# Mutating a nanobody against HypA

The target is the hydrogenase maturation nickel metallochaperone HypA from Erythrobacteraceae.

Target sequence: MHETGIVRGLVRHLDALAQDAGAIAIDRVHVSLGALSQFSPAHFREHFEEEIEGTIAQGAQLEIEEASDPADPDALHVVIRSVDLDIPDDAS

Starting nanobody, numbered sequentially along the chain: QVQLVETGGGLVQAGGSLRLSCATSGFSLKDYIAGWYRQAPGKERELVASINVVGNAYYADSVKGRFTISRDNAKNTISLEMNSLKPDDTAVYYCNIREAGNRDDSNWGQGTQVTVSS

The two are predicted to dock like this:
């Protein structure tokens, strides 16, 4: 699977999640790079930062965790661990 | 240097309209979340409306249907069209810009007074 295609799919998923929640932006995304995903943190960050330009995820801070166990069921994948959404607080 | 200057405030009768404008300089507006906040005497500053980098707008419940936020990235301008104004809308209105993930790093203008008389 092409690396740009993987990152683009993740960003589309993030966009849908933020839209459903009524968020104005995404503040932080925490991902885990599977031991066999073939991404380095620097490589993933470069693609991610390119793909979020002009989307609801633009400006999101990216935290990257490298998984070390190649026997993990998610070893071949990039997994979103958590997302911090910027939801406008209209009560304050 | 980043600068935000609000204009367009004034005194208006209830039911009237005003258009606020925020002139921005010193940065590329297209990359920022922009917003309008207001603060009445003795109250905390509150979000009125915000508009993200893709142009989606969000409004406080108290102003939905009456106010419209917009941005013109080419002219570095953020606007707030306010219709059907109520005395409760009386406040100093501030524009701001910020990046996602850096809420505490936002920049504010000096504000423009809006006074709505009954």
């Amino acid at each position: 699977m092409h690396e740009t295609g993987i990152v683009r799919g993740l960003v589309r998923h993030l966009d849908a999640l933020a839209q459903d929640a009524g968020a104005i932006a995404i503040d932080r995304v925490h991902v885990s790079l599977g031991a066999l995903s073939q991404f380095s943190p620097a490589h993933f960050r470069e693609h991610f930062e390119e793909e979020i330009e002009g989307t609801i995820a633009q400006g999101a801070q990216l935290e990257i965790e490298e998984a070390s166990d190649p026997a993990d069921p998610d070893a071949l994948h990039v997994v979103i661990r958590s997302v911090d959404l910027d939801i406008p607080d209209d009560a304050s | 240097q980043v600068q935000l200057v609000e204009t367009g405030g004034g005194l208006v009768q209830a039911g009237g309209s005003l258009r606020l404008s925020c002139a921005t300089s010193g940065f590329s507006l297209k990359d920022y979340i922009a917003g309008w906040y207001r603060q009445a005497p003795g109250k905390e500053r509150e979000l009125v409306a915000s508009i993200n980098v893709v142009g989606n707008a969000y409004y406080a419940d108290s102003v939905k249907g009456r106010f419209t936020i917009s941005r013109d990235n080419a002219k570095n301008t953020i606007s707030l069209e306010m219709n059907s104004l109520k005395p409760d809308d009386t406040a100093v209105y501030y524009c701001n810009i910020r990046e996602a993930g850096n809420r505490d790093d936002s920049n504010w203008g000096q504000g423009t007074q809006v006074t709505v008389s009954s």

All structures and binding changes here are computed by a model, not measured.

## Step 1: V54Y

Problem: Is V54Y, in the binder's CDR2, likely to hurt the interaction with the target?

Solution: Yes, it is predicted to hurt it badly. Val54 rests against Thr55 in a target loop, and with tyrosine the model finds no reliable binding pose. The ring may be too large for a spot that suits a compact side chain. The starting design remains the current lead.

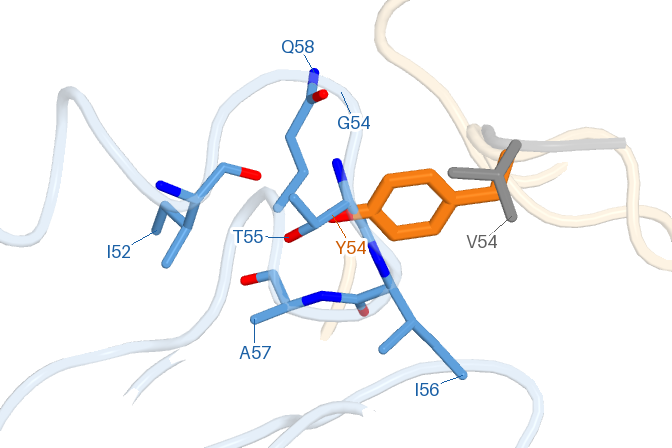
V54Y is overlaid on the earlier pose near target Thr55, with the old side chain gray, the new one orange and target residues blue. Only one of the repeated predictions is pictured each time, with dashes for its possible hydrogen bonds; the text follows the consensus of the predictions, so the two can differ.

## Step 2: G101Y

Problem: Does G101Y, in CDR3, give better predicted affinity than the current lead has?

Solution: No, predicted affinity is poorer. The binder's Gly101 hydrogen-bonds through its backbone to Asp27 on a target strand, while the tyrosine variant cannot be placed with confidence. Glycine takes little room and allows unusual backbone angles, and this bond may depend on either property.

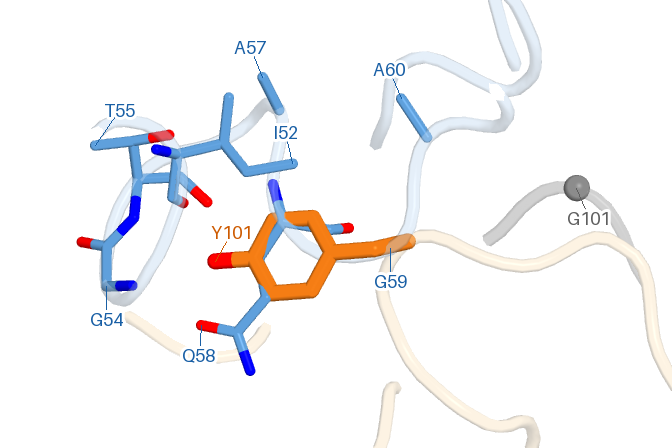
G101Y is overlaid on the earlier pose near target Thr55, Gln58 and Gly59.

## Step 3: R103F

Problem: Is the R103F variant, altered in CDR3, expected to be a stronger binder?

Solution: No, it is predicted to be far weaker. Arg103 forms salt bridges with target Asp27 and Asp86, lies against Asp86 and hydrogen-bonds to the backbone of target Leu85. Phenylalanine offers neither charge nor a side-chain hydrogen-bond donor to this acidic patch, which probably explains why no convincing pose emerges.

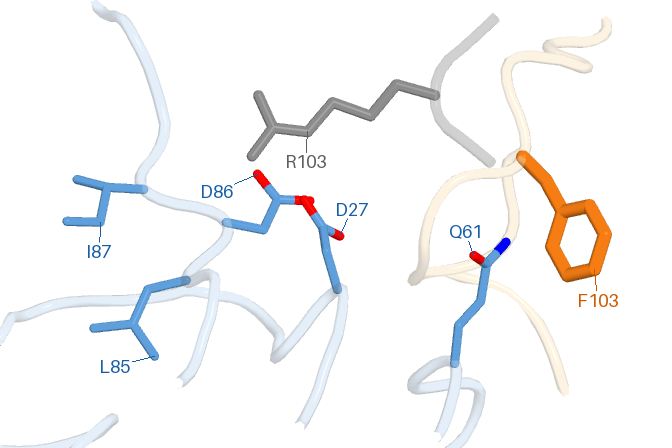
R103F is overlaid on the earlier pose beside target Asp27, Leu85 and Asp86.

## Step 4: G101F

Problem: Would you expect G101F to harm the interaction?

Solution: Yes, the computed loss is large. The current lead has its backbone bond from Gly101 to target Asp27, whereas this variant has no dependable pose. Rings with and without a hydroxyl both fare poorly, suggesting that bulk or lost flexibility is the trouble.

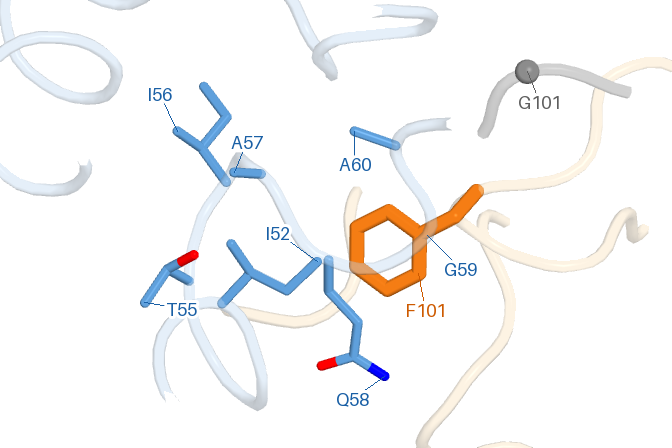
G101F is overlaid on the earlier pose near target Gln58, Gly59 and Ala60.

## Step 5: V53Q

Problem: Does V53Q, in CDR2, improve on the current lead's modelled affinity?

Solution: No, modelled affinity falls. Val53 sits against target Gln58, and with glutamine the binder's placement becomes uncertain. A longer, polar side chain may fit this loop surface less well than a short, branched one.

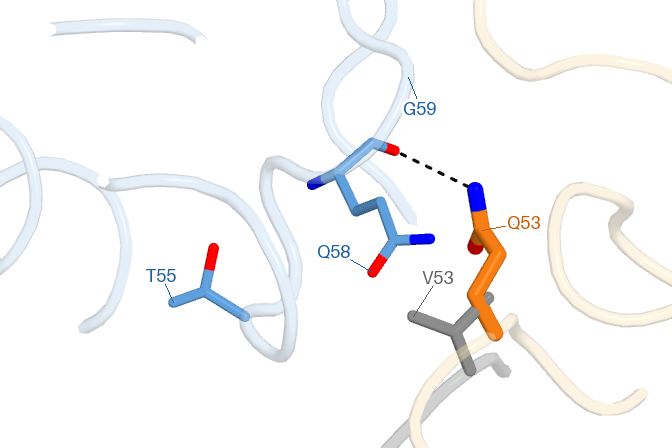
V53Q is shown with target Thr55, Gln58 and Gly59.

## Step 6: Y59K

Problem: Does Y59K, also in CDR2, make a stronger binder in the model?

Solution: No, it is predicted to bind about as well. Neither tyrosine nor lysine keeps a consistent contact with the target here, which may explain the tolerance. The binder's Val53 loses its contact with target Gln58 at no evident cost. The mutation is not carried forward.

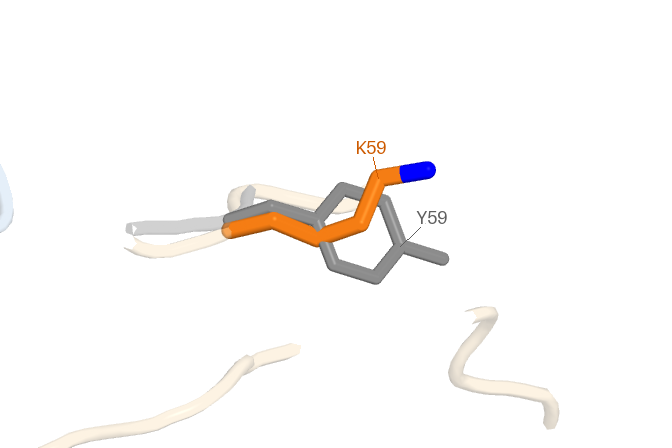
Y59K is shown with no target residue near enough to draw.

## Step 7: G101R

Problem: Is G101R likely to weaken the interaction with HypA?

Solution: Yes, it is predicted to weaken it. Arginine might seem a natural partner for target Asp27, to which the glycine backbone bonds, but the model cannot settle on a pose. Positive charge apparently does not make up for losing glycine.

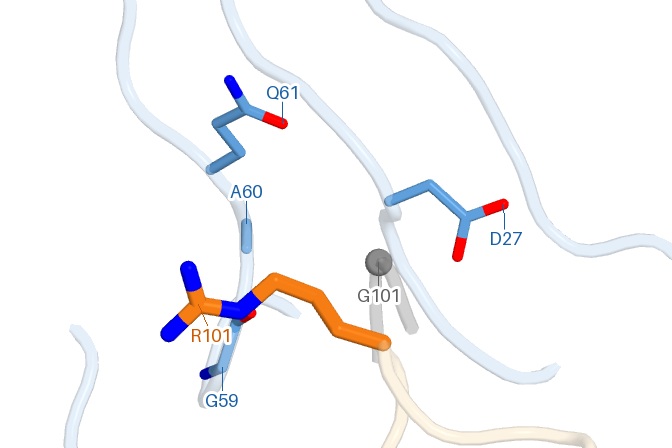
G101R is shown with target Asp27, Gly59, Ala60 and Gln61.

## Step 8: I33V

Problem: Does I33V, in CDR1, raise predicted affinity above that of the current lead?

Solution: No, predicted affinity is much poorer. The binder's Ile33 makes a hydrophobic contact with Ile24 on a target strand. Valine is only one carbon smaller, yet it leaves no trustworthy pose, so the contact may need isoleucine's full reach.

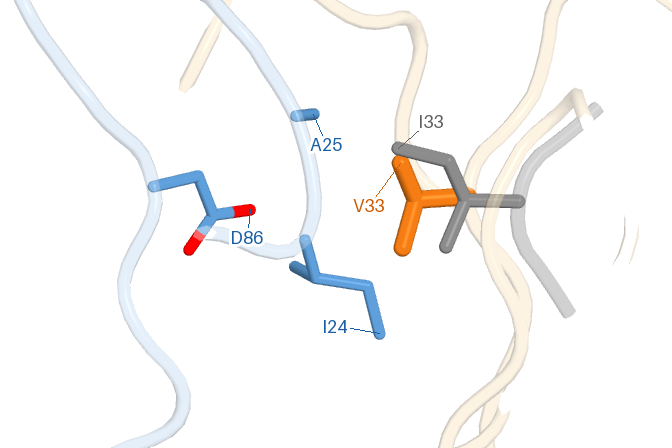
I33V is shown with target Ile24, Ala25 and Asp86.

## Step 9: N52M

Problem: Is the N52M variant, altered in CDR2, predicted to bind more strongly?

Solution: No, it is predicted to bind far more weakly. Asn52 both touches target Ile24 and hydrogen-bonds to its backbone, while the methionine variant has no clear placement. Although Ile24 is hydrophobic, its backbone probably needs a polar partner, which methionine cannot supply.

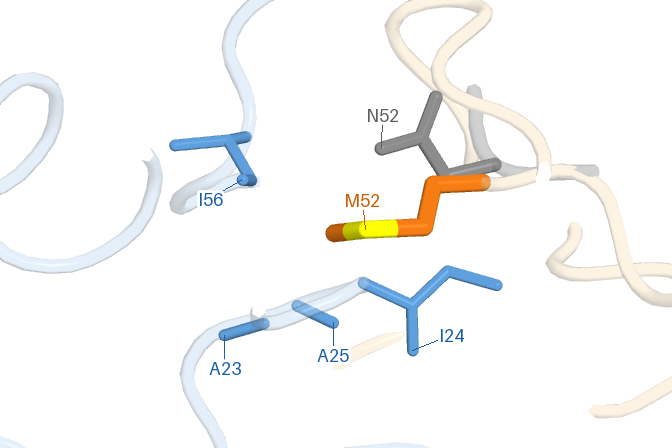
N52M is overlaid on the earlier pose near target Ala23, Ile24 and Ala25.

## Step 10: Y58F

Problem: Is Y58F, in CDR2, likely to hurt the interaction?

Solution: No, it is predicted to help, and this variant becomes the current lead. Tyr58 lies against target Gly22, Ala23, Ile24 and Pro88 and hydrogen-bonds to the Ala23 backbone. Phenylalanine keeps the packing but gives up the bond, and the binder's Val53 loses contact with target Gln58.

The ring seems to be what matters on this largely nonpolar patch. A hydroxyl must shed water to enter an interface, and its hydrogen bond may not repay that cost.

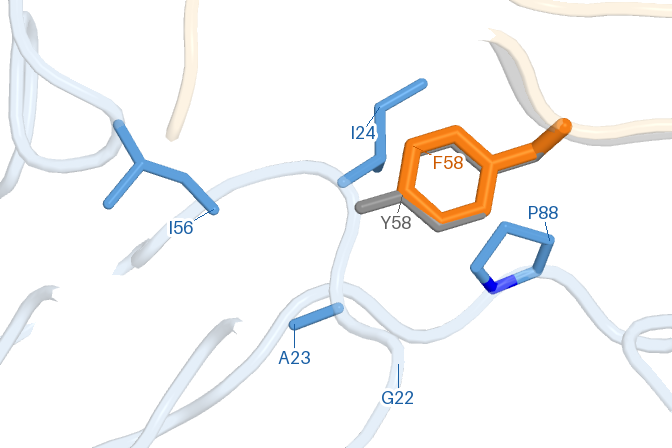
Y58F is shown with target Gly22, Ala23, Ile24 and Pro88.

## Step 11: N102G

Problem: Does N102G, in CDR3, give better computed affinity than the current lead has?

Solution: Yes, computed affinity is better, and N102G joins Y58F in the current lead. Asn102 has no lasting target contact, and glycine only grazes target Asp27. Next door, the binder's Arg103 gains a hydrogen bond to the backbone of target Gly59 and loses its salt bridge with target Asp86. Glycine may let the loop settle more comfortably, though the contacts alone do not explain the gain.

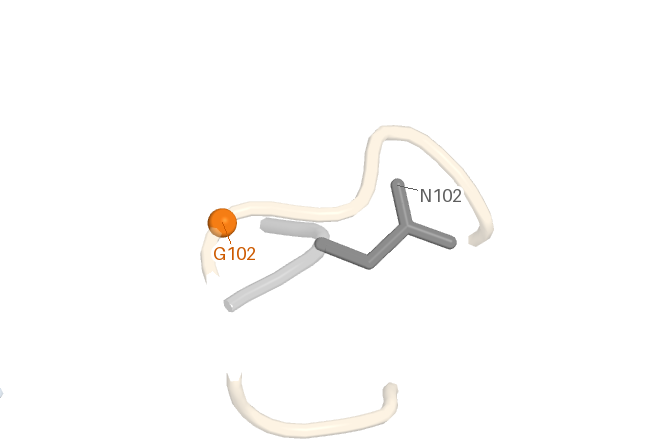
N102G is shown with no target residue close enough to include.

## Step 12: F58R

Problem: Is the F58R variant expected to be a stronger binder?

Solution: No, it is predicted to be much weaker. In the current lead, Phe58 covers target Ala23, Ile24 and Pro88. Arginine touches Gly22, Ile24 and Pro88 and hydrogen-bonds to the Gly22 backbone. Meanwhile, binder Ile33 parts from target Ile24, and binder Val53 from target Gly54. A flexible, charged side chain seems a poor substitute for the ring, even with an added bond.

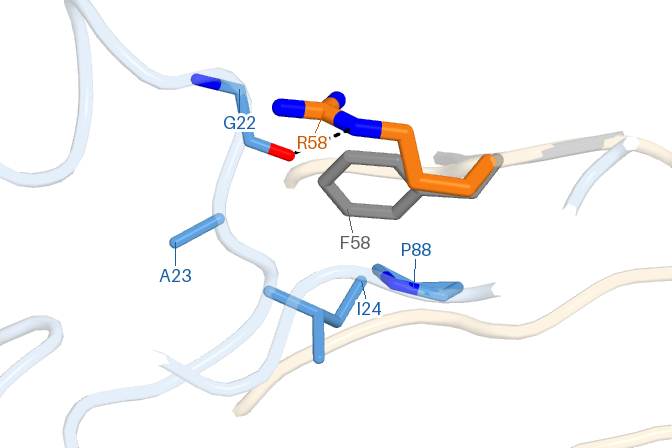
F58R is shown with target Gly22, Ala23, Ile24 and Pro88.

## Step 13: N56T

Problem: Would you expect N56T, in CDR2, to harm the interaction?

Solution: Yes, the model predicts severe harm. In the current lead, Asn56 hydrogen-bonds to Gln19 on a target helix, and with threonine no reliable pose is found. Threonine can also form hydrogen bonds, but its shorter, branched side chain may lack the amide's reach or geometry.

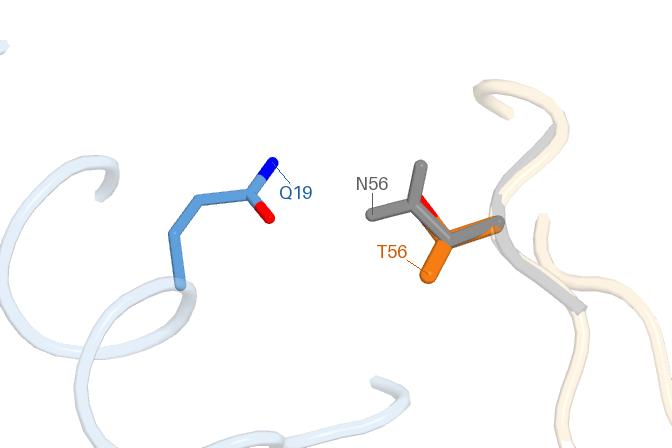
N56T is overlaid on the earlier pose beside target Gln19.

## Step 14: V53L

Problem: Does V53L improve on the current lead's predicted affinity?

Solution: No, predicted affinity drops. Val53 now rests on target Gly54, whereas leucine contacts target Gln58 instead. Since glutamine also loses ground here, the position may favor valine's compact shape over a longer side chain, polar or not.

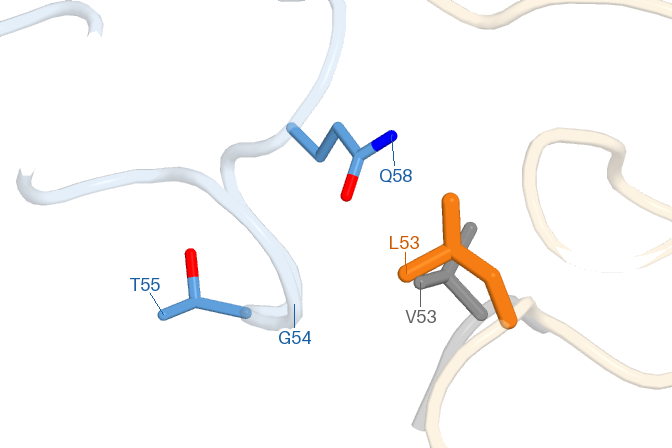
V53L is shown with target Gly54, Thr55 and Gln58.

## Step 15: N56V

Problem: Does N56V make a stronger binder in the model?

Solution: No, the modelled binding is far weaker. Valine's side chain cannot replace the hydrogen bond from Asn56 to target Gln19, and the pose becomes uncertain. Both valine and threonine remove the amide and branch close to the backbone, so either feature could be responsible.

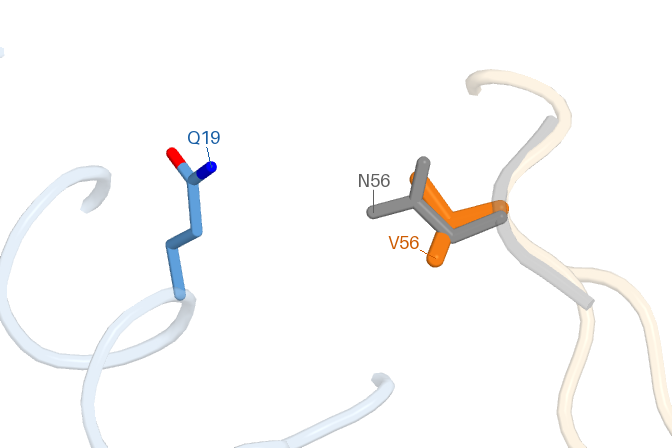
N56V is overlaid on the earlier pose beside target Gln19.

## Step 16: G101H

Problem: Is G101H likely to hurt the interaction with the target?

Solution: Yes, the predicted damage is large. Histidine leans against target Asp27, but the backbone hydrogen bond that glycine makes to it is gone. The binder's Arg103 also loses its bond to the backbone of target Gly59. A side chain here appears to disturb how CDR3 meets the target.

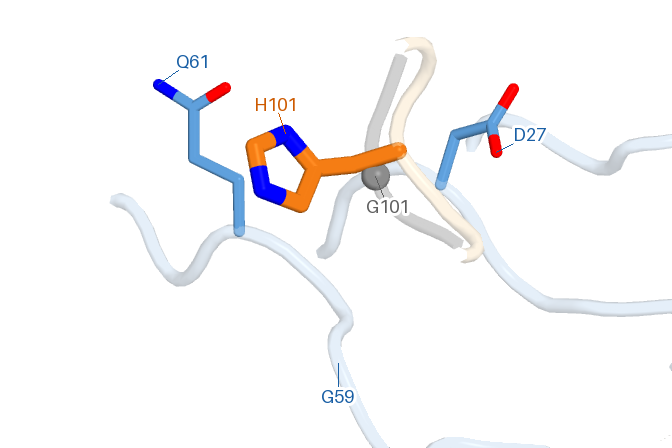
G101H is shown with target Asp27, Gly59 and Gln61.

## Step 17: G101R

Problem: With Y58F and N102G in place, does G101R give better computed affinity than the current lead has?

Solution: No, computed affinity is much poorer. Arg101 touches target Asp27, Gly59, Ala60 and Gln61 and hydrogen-bonds to the Gly59 backbone, but the backbone bond to Asp27 disappears. The binder's Arg103 regains its salt bridge with target Asp86 while losing its own bond to Gly59. The added contacts apparently count for less than the loop arrangement that glycine permits.

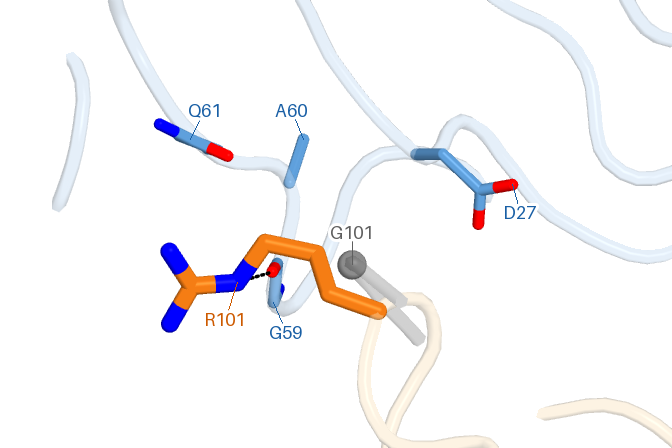
G101R is shown beside target Asp27, Gly59, Ala60 and Gln61.

## The design with Y58F/N102G

The best design overall carries Y58F/N102G. It is predicted to bind far better than the starting nanobody, with moderate confidence in the modelled interface.

Final sequence: QVQLVETGGGLVQAGGSLRLSCATSGFSLKDYIAGWYRQAPGKERELVASINVVGNAFYADSVKGRFTISRDNAKNTISLEMNSLKPDDTAVYYCNIREAGGRDDSNWGQGTQVTVSS

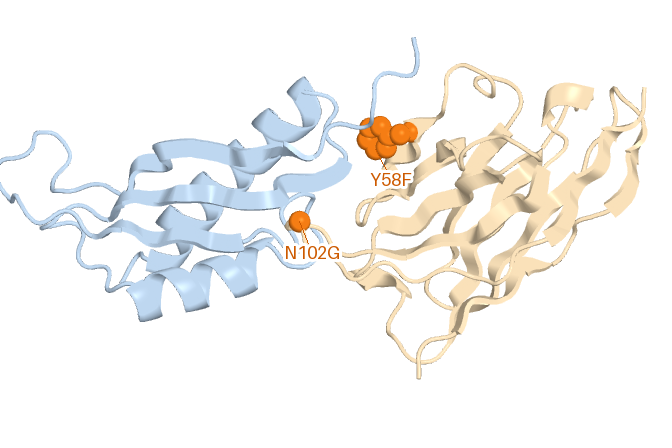
The final complex is shown with the target pale blue, the binder pale orange and the Y58F/N102G changes as orange spheres.

## What HypA wants from a binder

Around target Ile24, the predictions favor close nonpolar packing together with a polar partner for the backbone. The binder supplies these through Phe58, Ile33 and the amide of Asn52. Nearby, they favor compact valines at binder positions 53 and 54, against target Gly54 and Thr55, and asparagine at 56 to reach target Gln19.

In CDR3, the predictions favor glycine at 101, whose backbone bonds to target Asp27, and glycine at 102. Arginine is preferred to phenylalanine at 103, where it ends up bonding to the backbone of target Gly59.

Other contacts remain untested by mutation: binder Asp31 hydrogen-bonds to target Gln58, binder Arg98 forms a salt bridge with target Asp86, and binder Ala100 rests on target Gly59. Binder Asp61 lies near target Asp90, a possible repulsion that is also untested.

The predictions argue against bulky side chains at binder positions 54 and 101, longer ones at 53, a shorter one at 33, arginine at 58, and removing the amides at 52 and 56. They favor a snug fit and a glycine-rich CDR3 segment over simply adding contacts.